The target is a DUF6457 domain-containing protein from Demequina.

Target sequence: MTEPATLDDWTAAVEAALGLAPGTVDTDAVLDLVREVAHGVMRPAGPIAAYLVGYAAGAARTDPHDGILAVEELVNGWESP

Starting antibody Fv, numbered sequentially along each chain: VH: EVQLQQSGAELVKPGASVKLSCKASGYTFTYHSIHWVKQRPGRGLEWIGRIHPKYGWIKYNLKFKSKATLTVDKPSSTAYMQLSSLTSEDSAVYYCARGVYIYGIIIDYWGQGTTLTVSS VL: QAVVTQESALTTSPGETVTLTCRSSTGAVTENHFANWVQEKPRHLFTGLIGGTSIRVPGVPARFSGSLIGNKAALTITGAQTEDEAIYFCALVFNGVWVFGGGTKLTVL

Predicted starting complex, target first:
């Protein structure tokens, strides 16, 4: 009996299926971003922010960590509920 | 007011290592990155790299990847740059500067610089 | 890798408008290069002026503005003052890697 697939195994499979290099996504960074956006803005904003960061990095050929940092600065100044 | 206070001048021998410091105040240290820049007379400015204190994320200029090591100490709000295997080419003024990412990417506040002299 | 080029020197007079430019060896400068402008005054006094092409750092006088003109980033000083005499560096960001230009010495006579 083999070990169950890990999140890393799933992520690598998705990267391969999309034709992306291994390690394209920083999984821990994306999960932290989603959690911080969900808590600082609202739950559905998390996945939306992650998508927009990935889109900006691909479209603008920029470092996705820079996009994450920009979104987090926006969260830090966002009005509290 | 945002301030970046750098450590004092260093005089070191070739082959040694040195660790320069940059103490931040006037803002939440973990909210913004710290960049390091080298200036030699007549040579302009060279970007060494940056570190973000929250995640410890580092990006290096490839030229400096084996020369510089960037670290932070969150409790003291201090960033460090260690330079190894020093040669006369490492004699320069080194600056730390704050990076902000919202509304684009901006380096806004600079430290006063630390002069490093490597002499035989 | 990328080389960022600036005018080596420019001269202007108080009250005049002067424009400094910043060119990339890789092609046109775009918003995705996040052009920054930094002022160096004597005794290693560095001040960030502009980042993200056109975003003024808080406290920087309104006479400083950033833009894209043609294939270059530009810093425009509208109504130059004698205290604007300094060296001005641009920096462009390429996938998170910063490259500085050689600096422009601005003389205000």
């Amino acid at each position: 009996m083999t070990e169950p697939a890990t999140l890393d195994d799933w992520t690598a499979a998705v990267e391969a299926a999309l034709g992306l290099a291994p390690g394209t996504v920083d999984t821990d960074a994306v999960l932290d971003l989603v959690r911080e956006v969900a808590h600082g803005v609202m739950r559905p904003a998390g996945p939306i922010a992650a998508y927009l960061v990935g889109y900006a990095a691909g479209a603008a050929r920029t470092d996705p960590h820079d996009g994450i940092l920009a979104v987090e600065e926006l969260v830090n100044g966002w009005e509290s509920p | 007011e945002v301030q970046l206070q750098q450590s004092g001048a260093e005089l070191v021998k070739p082959g040694a290592s040195v660790k320069l410091s940059c103490k931040a105040s006037g803002y939440t240290f973990t909210y913004h990155s710290i960049h390091w820049v080298k200036q030699r007379p007549g040579r302009g400015l060279e970007w060494i790299g940056r570190i973000h204190p929250k995640y410890g994320w580092i990006k290096y200029n490839l030229k400096f990847k084996s020369k510089a090591t960037l670290t932070v100490d969150k409790p003291s709000s201090t960033a460090y740059m260690q330079l190894s295997s020093l040669t006369s080419e490492d004699s320069a003024v080194y600056y730390c500067a704050r990076g902000v990412y919202i509304y684009g990417i901006i380096i806004d506040y600079w430290g006063q610089g630390t002069t490093l002299t490597v002499s035989s | 890798q990328a080389v960022v080029t600036q005018e080596s020197a420019l001269t202007t007079s108080p009250g005049e408008t002067v424009t400094l430019t910043c060119r990339s060896s890789t092609g046109a400068v775009t918003e995705n290069h996040f052009a920054n402008w930094v002022q160096e005054k004597p005794r290693h006094l560095f001040t960030g002026l502009i980042g993200g092409t056109s975003i003024r750092v808080p406290g920087v006088p309104a006479r400083f503005s950033g833009s894209l003109i043609g294939n270059k980033a530009a810093l425009t000083i509208t109504g130059a003052q004698t205290e604007d005499e300094a060296i001005y560096f641009c920096a462009l960001v390429f996938n998170g890697v910063w490259v500085f230009g050689g600096g422009t010495k601005l003389t205000v006579l």

Every effect comes from comparing predicted complexes, so structures and outcomes alike are computed, not measured.

The first mutant, heavy-chain Y55G with light-chain F34L, is predicted to weaken binding greatly against the starting design, which is the initial baseline. Glycine removes the ring that rests on target Leu69 and Glu72, along with its hydrogen bond to Glu72, while leucine replaces the ring lying against target Thr62. The mutant cannot be placed reliably on the target, so its contacts are unknown.

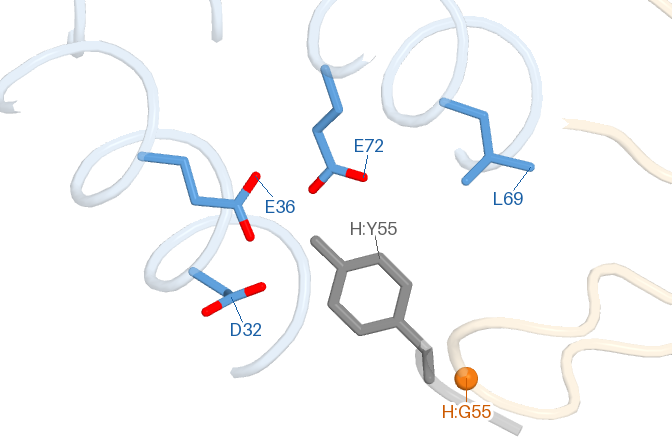
Heavy-chain Y55G near target Leu69 and Glu72, with the old side chain gray, the new one orange and target residues blue. Each close-up shows one of several predicted models, with close polar atoms joined by dashes; some don't hold up in repeat predictions, and the text doesn't count them.

Heavy-chain W57F is predicted to strengthen binding and becomes the baseline. Phenylalanine keeps all of tryptophan's contacts, with target Ala29, His65, Ile68 and Leu69, and heavy-chain Tyr55 now reaches Ile68 too. The smaller ring probably fits this largely nonpolar patch more comfortably.

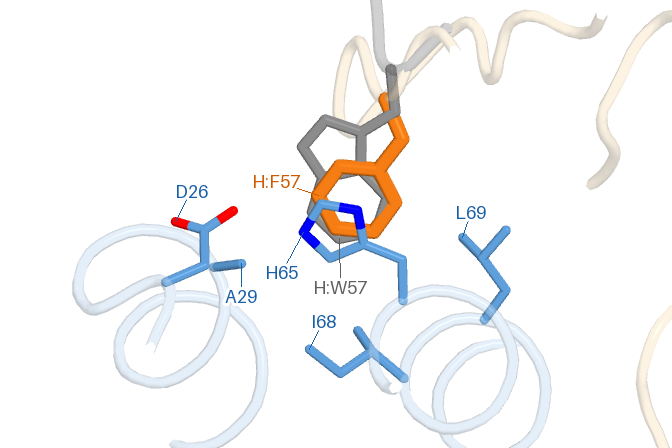
Heavy-chain W57F with target Ala29, His65, Ile68 and Leu69.

Heavy-chain Y31N, Y55R and V100T together leave computed binding about level and are not kept. Asn31 and Thr100 form hydrogen bonds to target Asn76 and Glu73, respectively, and Arg55 forms salt bridges with target Asp32, Glu36 and Glu72. Losses may offset these gains: heavy-chain His32 lets go of target Glu73, and heavy-chain Lys54 no longer bridges to Glu72.

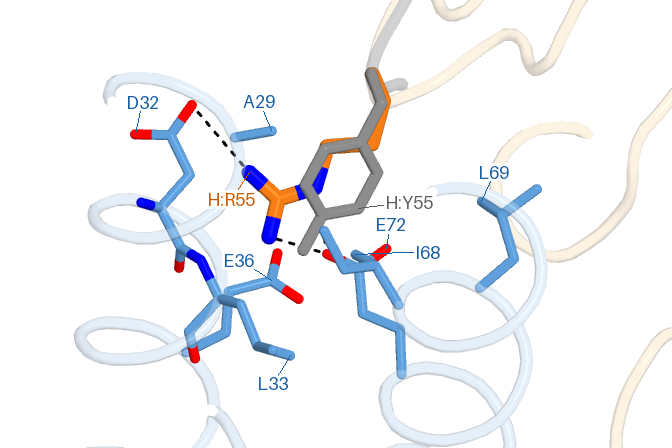
Heavy-chain Y55R among target Asp32, Glu36 and Glu72.

With heavy-chain K54N and F57T, computed binding goes down. Asn54 offers a hydrogen bond to target Glu72 in place of lysine's salt bridges to Glu36 and Glu72. Thr57 retains only target His65 from the patch that phenylalanine covers. Lost charge pairing and lost nonpolar contact could both contribute.

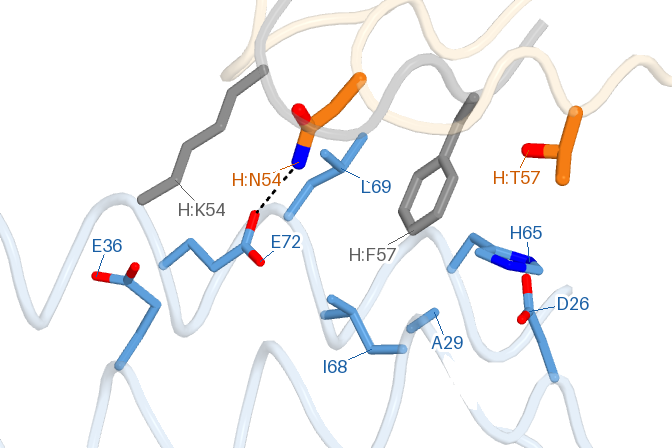
Heavy-chain K54N and F57T with target Glu36, His65, Ile68 and Glu72.

The calculation favors heavy-chain Y55R paired with I102A, and both edits are carried forward. Arg55 exchanges tyrosine's hydrogen bond to target Glu72 for a salt bridge and also hydrogen-bonds to the backbone of target Ala29. Ala102 keeps the backbone hydrogen bond to target Glu73 and the contact with Leu74, which heavy-chain Tyr103 now shares. Positive charge plausibly suits this acidic surface, though neither edit is tested alone.

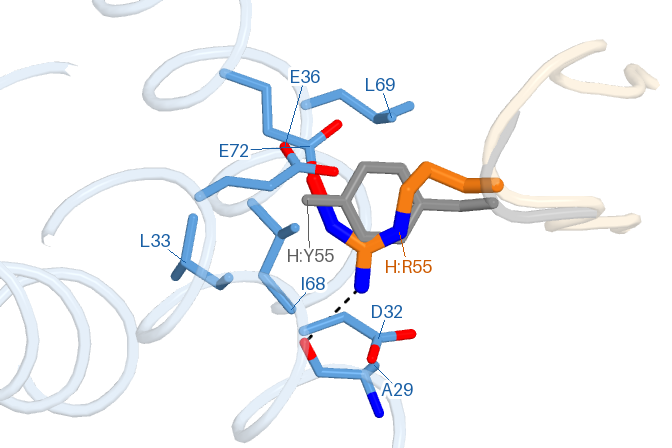
Heavy-chain Y55R beside target Ala29, Asp32 and Glu72.

For heavy-chain Y31N with Y101H, the predicted effect is negative. Asn31 only grazes target Asn76, against which tyrosine rests. His101 preserves the backbone hydrogen bond to target Glu73 but no longer packs against that residue, and neither does heavy-chain His32. Looser contact along this helix may account for the decline.

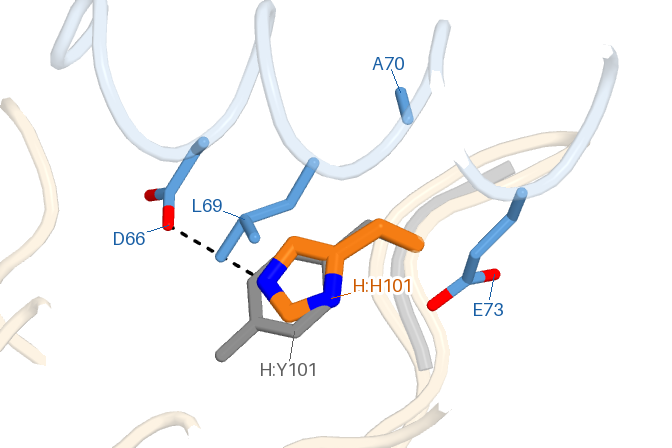
Heavy-chain Y101H with target Asp66, Leu69, Ala70 and Glu73.

Heavy-chain V100S is predicted to diminish binding. Valine and serine both make only marginal contact with target Glu73, but heavy-chain His32 loses its hydrogen bond and packing there. The effect therefore seems indirect, with valine perhaps helping to hold His32 in position.

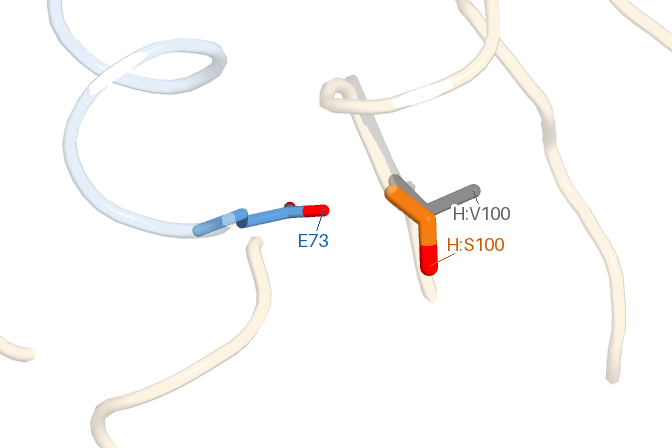
Heavy-chain V100S near target Glu73.

Heavy-chain K54R makes essentially no difference to predicted binding, so the baseline keeps lysine. Arginine maintains the salt bridge to target Glu36 and adds another to Glu72. Either positive residue appears to serve, and the extra pairing brings no evident benefit.

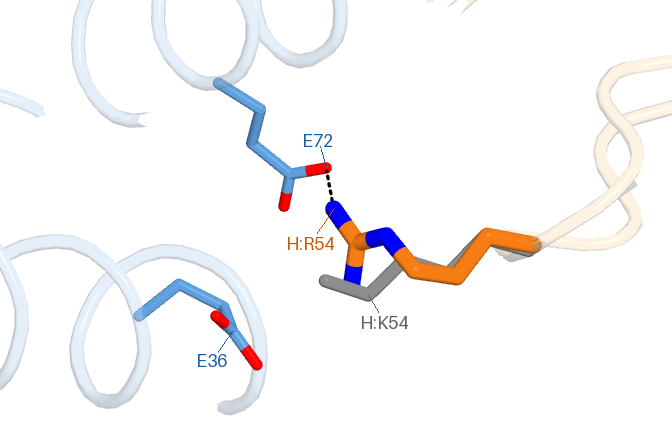
Heavy-chain K54R with target Glu36 and Glu72.

Heavy-chain Y101L is disfavored by the calculation. Like tyrosine, leucine touches target Asp66, Leu69, Ala70 and Glu73 and makes the backbone hydrogen bond. However, heavy-chain His52 replaces His32 as a hydrogen-bond partner of Glu73, and heavy-chain Arg55 stops packing against target Glu72. Tyrosine may support the surrounding arrangement better than leucine does.

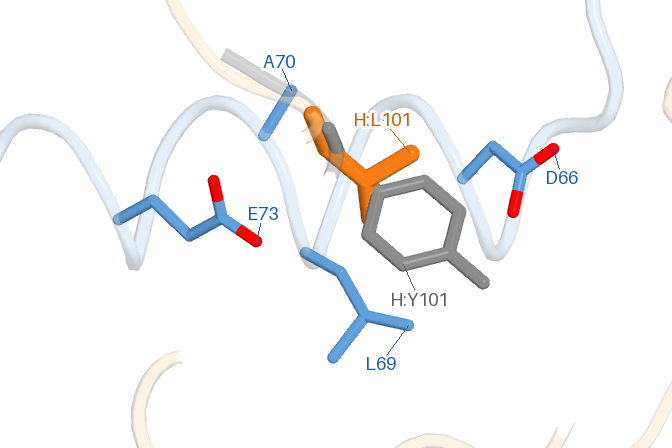
Heavy-chain Y101L against target Asp66, Leu69, Ala70 and Glu73.

Combining heavy-chain Y31F and R50P with light-chain G96Y sends computed binding sharply down. Phe31 still rests on target Asn76, but Pro50 gives up arginine's salt bridge to target Asp66 and might also distort the backbone. Tyr96 presses against target Asp63, whose backbone loses its hydrogen bond from light-chain Asn95. Disruption around these two aspartates is a likely cause.

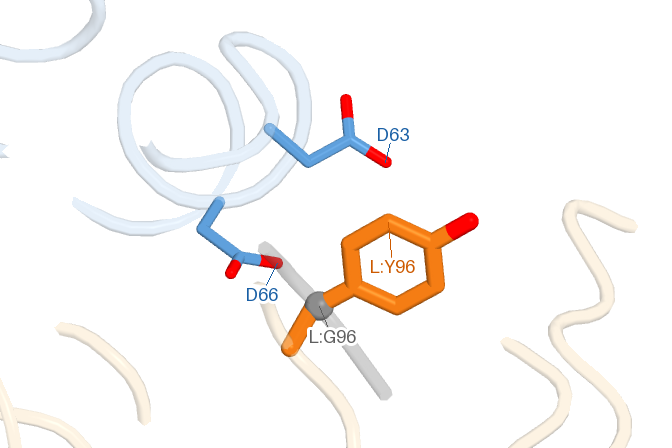
Light-chain G96Y beside target Asp63 and Asp66.

Heavy-chain Y101D with light-chain G96P has a strongly negative predicted effect. No dependable binding arrangement emerges, so only the old contacts offer clues. Asp101 would put a negative charge where tyrosine lies against target Asp66 and Glu73, and Pro96 would constrain a loop that skims target Asp63 and Asp66.

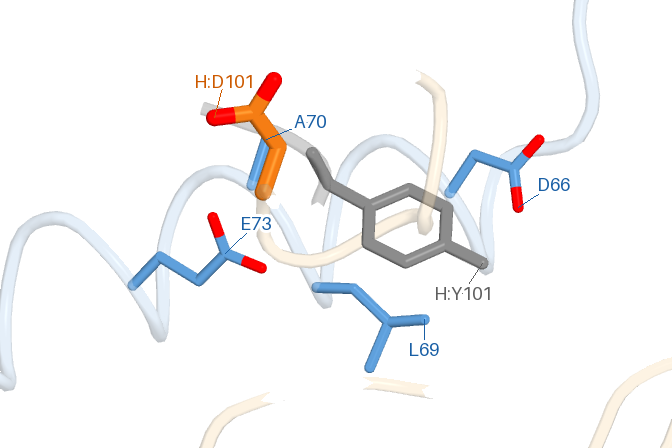
Heavy-chain Y101D laid onto the baseline pose, with target Asp66, Leu69, Ala70 and Glu73.

Heavy-chain Y31N with light-chain N32S and V93N is predicted to boost binding, and all three edits enter the baseline. Asn31 and Ser32 only brush target Asn76 and Ala60, respectively, where their predecessors make firmer contact. Asn93 comes just within reach of target Asp66. These faint contacts do not explain the gain.

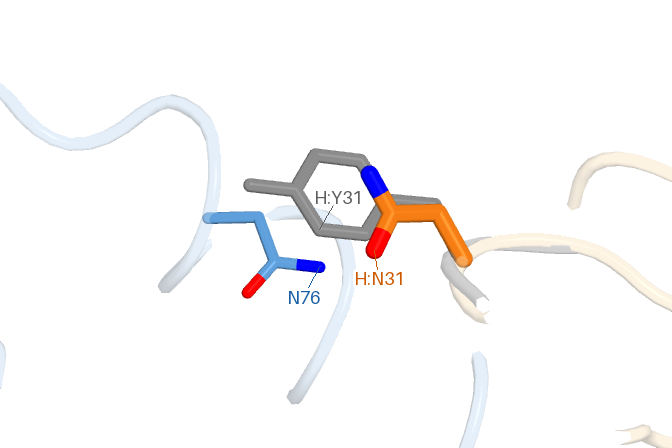
Heavy-chain Y31N near target Asn76.

The mutant carrying heavy-chain R50W, K54Y and Y101R is heavily disfavored by the calculation. Its placement on the target is uncertain. The edits remove the charges with which Arg50 pairs with target Asp63 and Asp66 and Lys54 with target Glu36, and they take away the Tyr101 ring. A new positive charge at position 101 apparently cannot compensate.

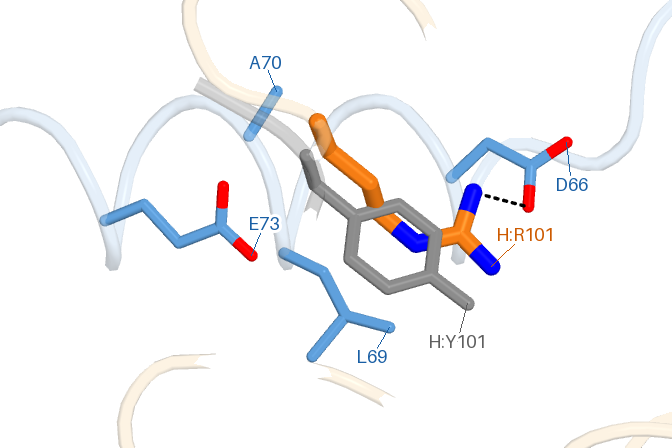
Heavy-chain Y101R with target Asp66, Leu69, Ala70 and Glu73.

Heavy-chain F57Y, together with the light-chain reversions S32N and N93V, is predicted to weaken binding. Tyr57 hydrogen-bonds to target Asp32 but leaves His65, Ile68 and Leu69, and heavy-chain Arg55 loses its bond to the target Ala29 backbone. Light-chain Asn32 regains contact with target Ala60. The hydroxyl may draw the ring off its patch, although the reversions could also matter.

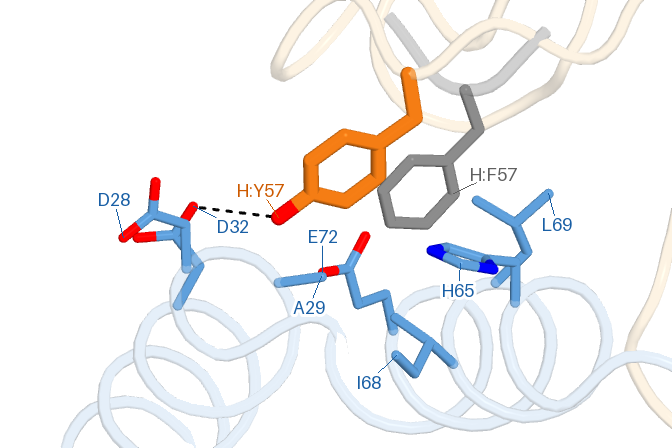
Heavy-chain F57Y among target Ala29, Asp32, His65, Ile68 and Leu69.

When heavy-chain N31K accompanies light-chain F34L, computed binding falls. Lys31 stays as peripheral as asparagine, whereas Leu34 loses phenylalanine's contact with target Thr62. Heavy-chain packing against target Glu73 and Leu74 also thins. The missing ring is a plausible contributor, but its effect is not isolated.

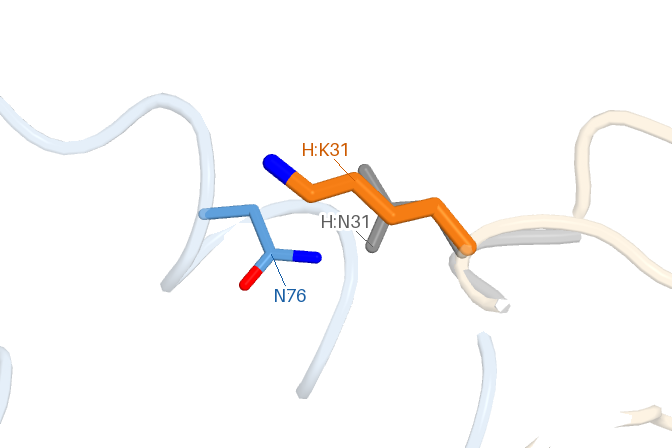
Heavy-chain N31K near target Asn76.

Heavy-chain H52L plus V100R is predicted to diminish binding substantially. Leu52 keeps histidine's contact with target Leu69 and adds His65, while Arg100, despite its charge, hardly engages target Glu73. Heavy-chain Arg55 loses its hydrogen bond to target Ala29 and its packing against Glu72, and heavy-chain Phe57 parts from target Ile68. These shifts suggest a disturbed fit but only partly explain so large a drop.

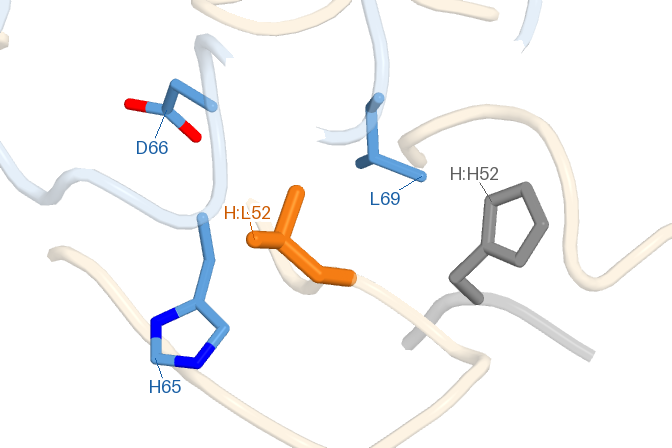
Heavy-chain H52L with target His65, Asp66 and Leu69.

For heavy-chain K59R, the predicted effect is about neutral, and the baseline stands. Both side chains form a salt bridge with target Asp63, which suggests that this site accepts either positive residue.

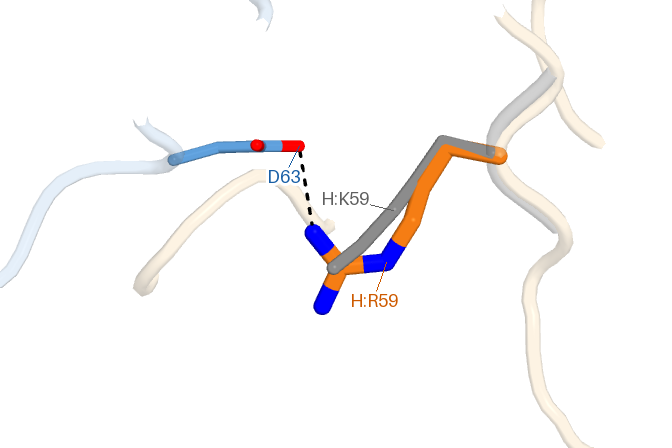
Heavy-chain K59R beside target Asp63.

Heavy-chain F57Y with light-chain F34N lowers computed binding. Tyr57 again stays on target Ala29 while abandoning His65, Ile68 and Leu69, and heavy-chain Arg50 loses its salt bridge to target Asp63. Asn34 fails to hold target Thr62. The repeated shift points to a poor fit for tyrosine, though the lost light-chain ring may share the responsibility.

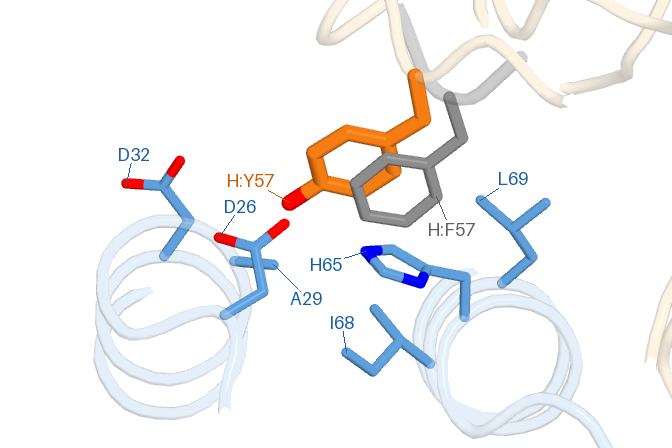
Heavy-chain F57Y with target Ala29, His65, Ile68 and Leu69.

The best design overall carries heavy-chain Y31N, Y55R, W57F and I102A with light-chain N32S and V93N. The calculation favors it by a wide margin over the start, and its interface is modelled with confidence.

Final sequence: VH: EVQLQQSGAELVKPGASVKLSCKASGYTFTNHSIHWVKQRPGRGLEWIGRIHPKRGFIKYNLKFKSKATLTVDKPSSTAYMQLSSLTSEDSAVYYCARGVYAYGIIIDYWGQGTTLTVSS VL: QAVVTQESALTTSPGETVTLTCRSSTGAVTESHFANWVQEKPRHLFTGLIGGTSIRVPGVPARFSGSLIGNKAALTITGAQTEDEAIYFCALNFNGVWVFGGGTKLTVL

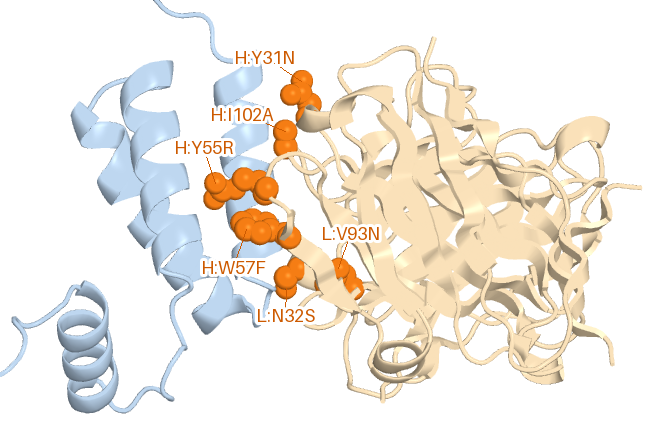
The final complex, with the target pale blue, the binder pale orange and side chains that differ from the start as orange spheres.

Against this target, the predictions favor aromatic contacts surrounded by positive charge. Heavy-chain Phe57 covers target Ala29, His65, Ile68 and Leu69, and it is the one improvement traced to a single edit. Heavy-chain Tyr101 spans target Asp66, Leu69, Ala70 and Glu73, while light-chain Phe34 rests on target Thr62. Around them, heavy-chain Arg50, Lys54, Arg55 and Lys59 pair with target Asp32, Glu36, Asp63, Asp66 and Glu72, with arginine about as good as lysine at positions 54 and 59. Target Glu73 takes hydrogen bonds from heavy-chain His32 and the backbone at heavy-chain positions 101 and 102, where alanine suffices at 102 and the neighboring Val100 seems to lend support. Small polar residues at heavy-chain 31 and light-chain 32 and 93 are favored as a set.

The predictions argue against serine at heavy-chain 100 and leucine at 101. With less certainty, because the edits come in combinations, they also disfavor removing the charges at heavy-chain 50 and 54, other replacements of Tyr101, and the loss of light-chain Phe34. The same caution applies to heavy-chain Gly55, Tyr57 or Thr57, to heavy-chain Leu52 with Arg100, and to bulky or rigid replacements for light-chain Gly96.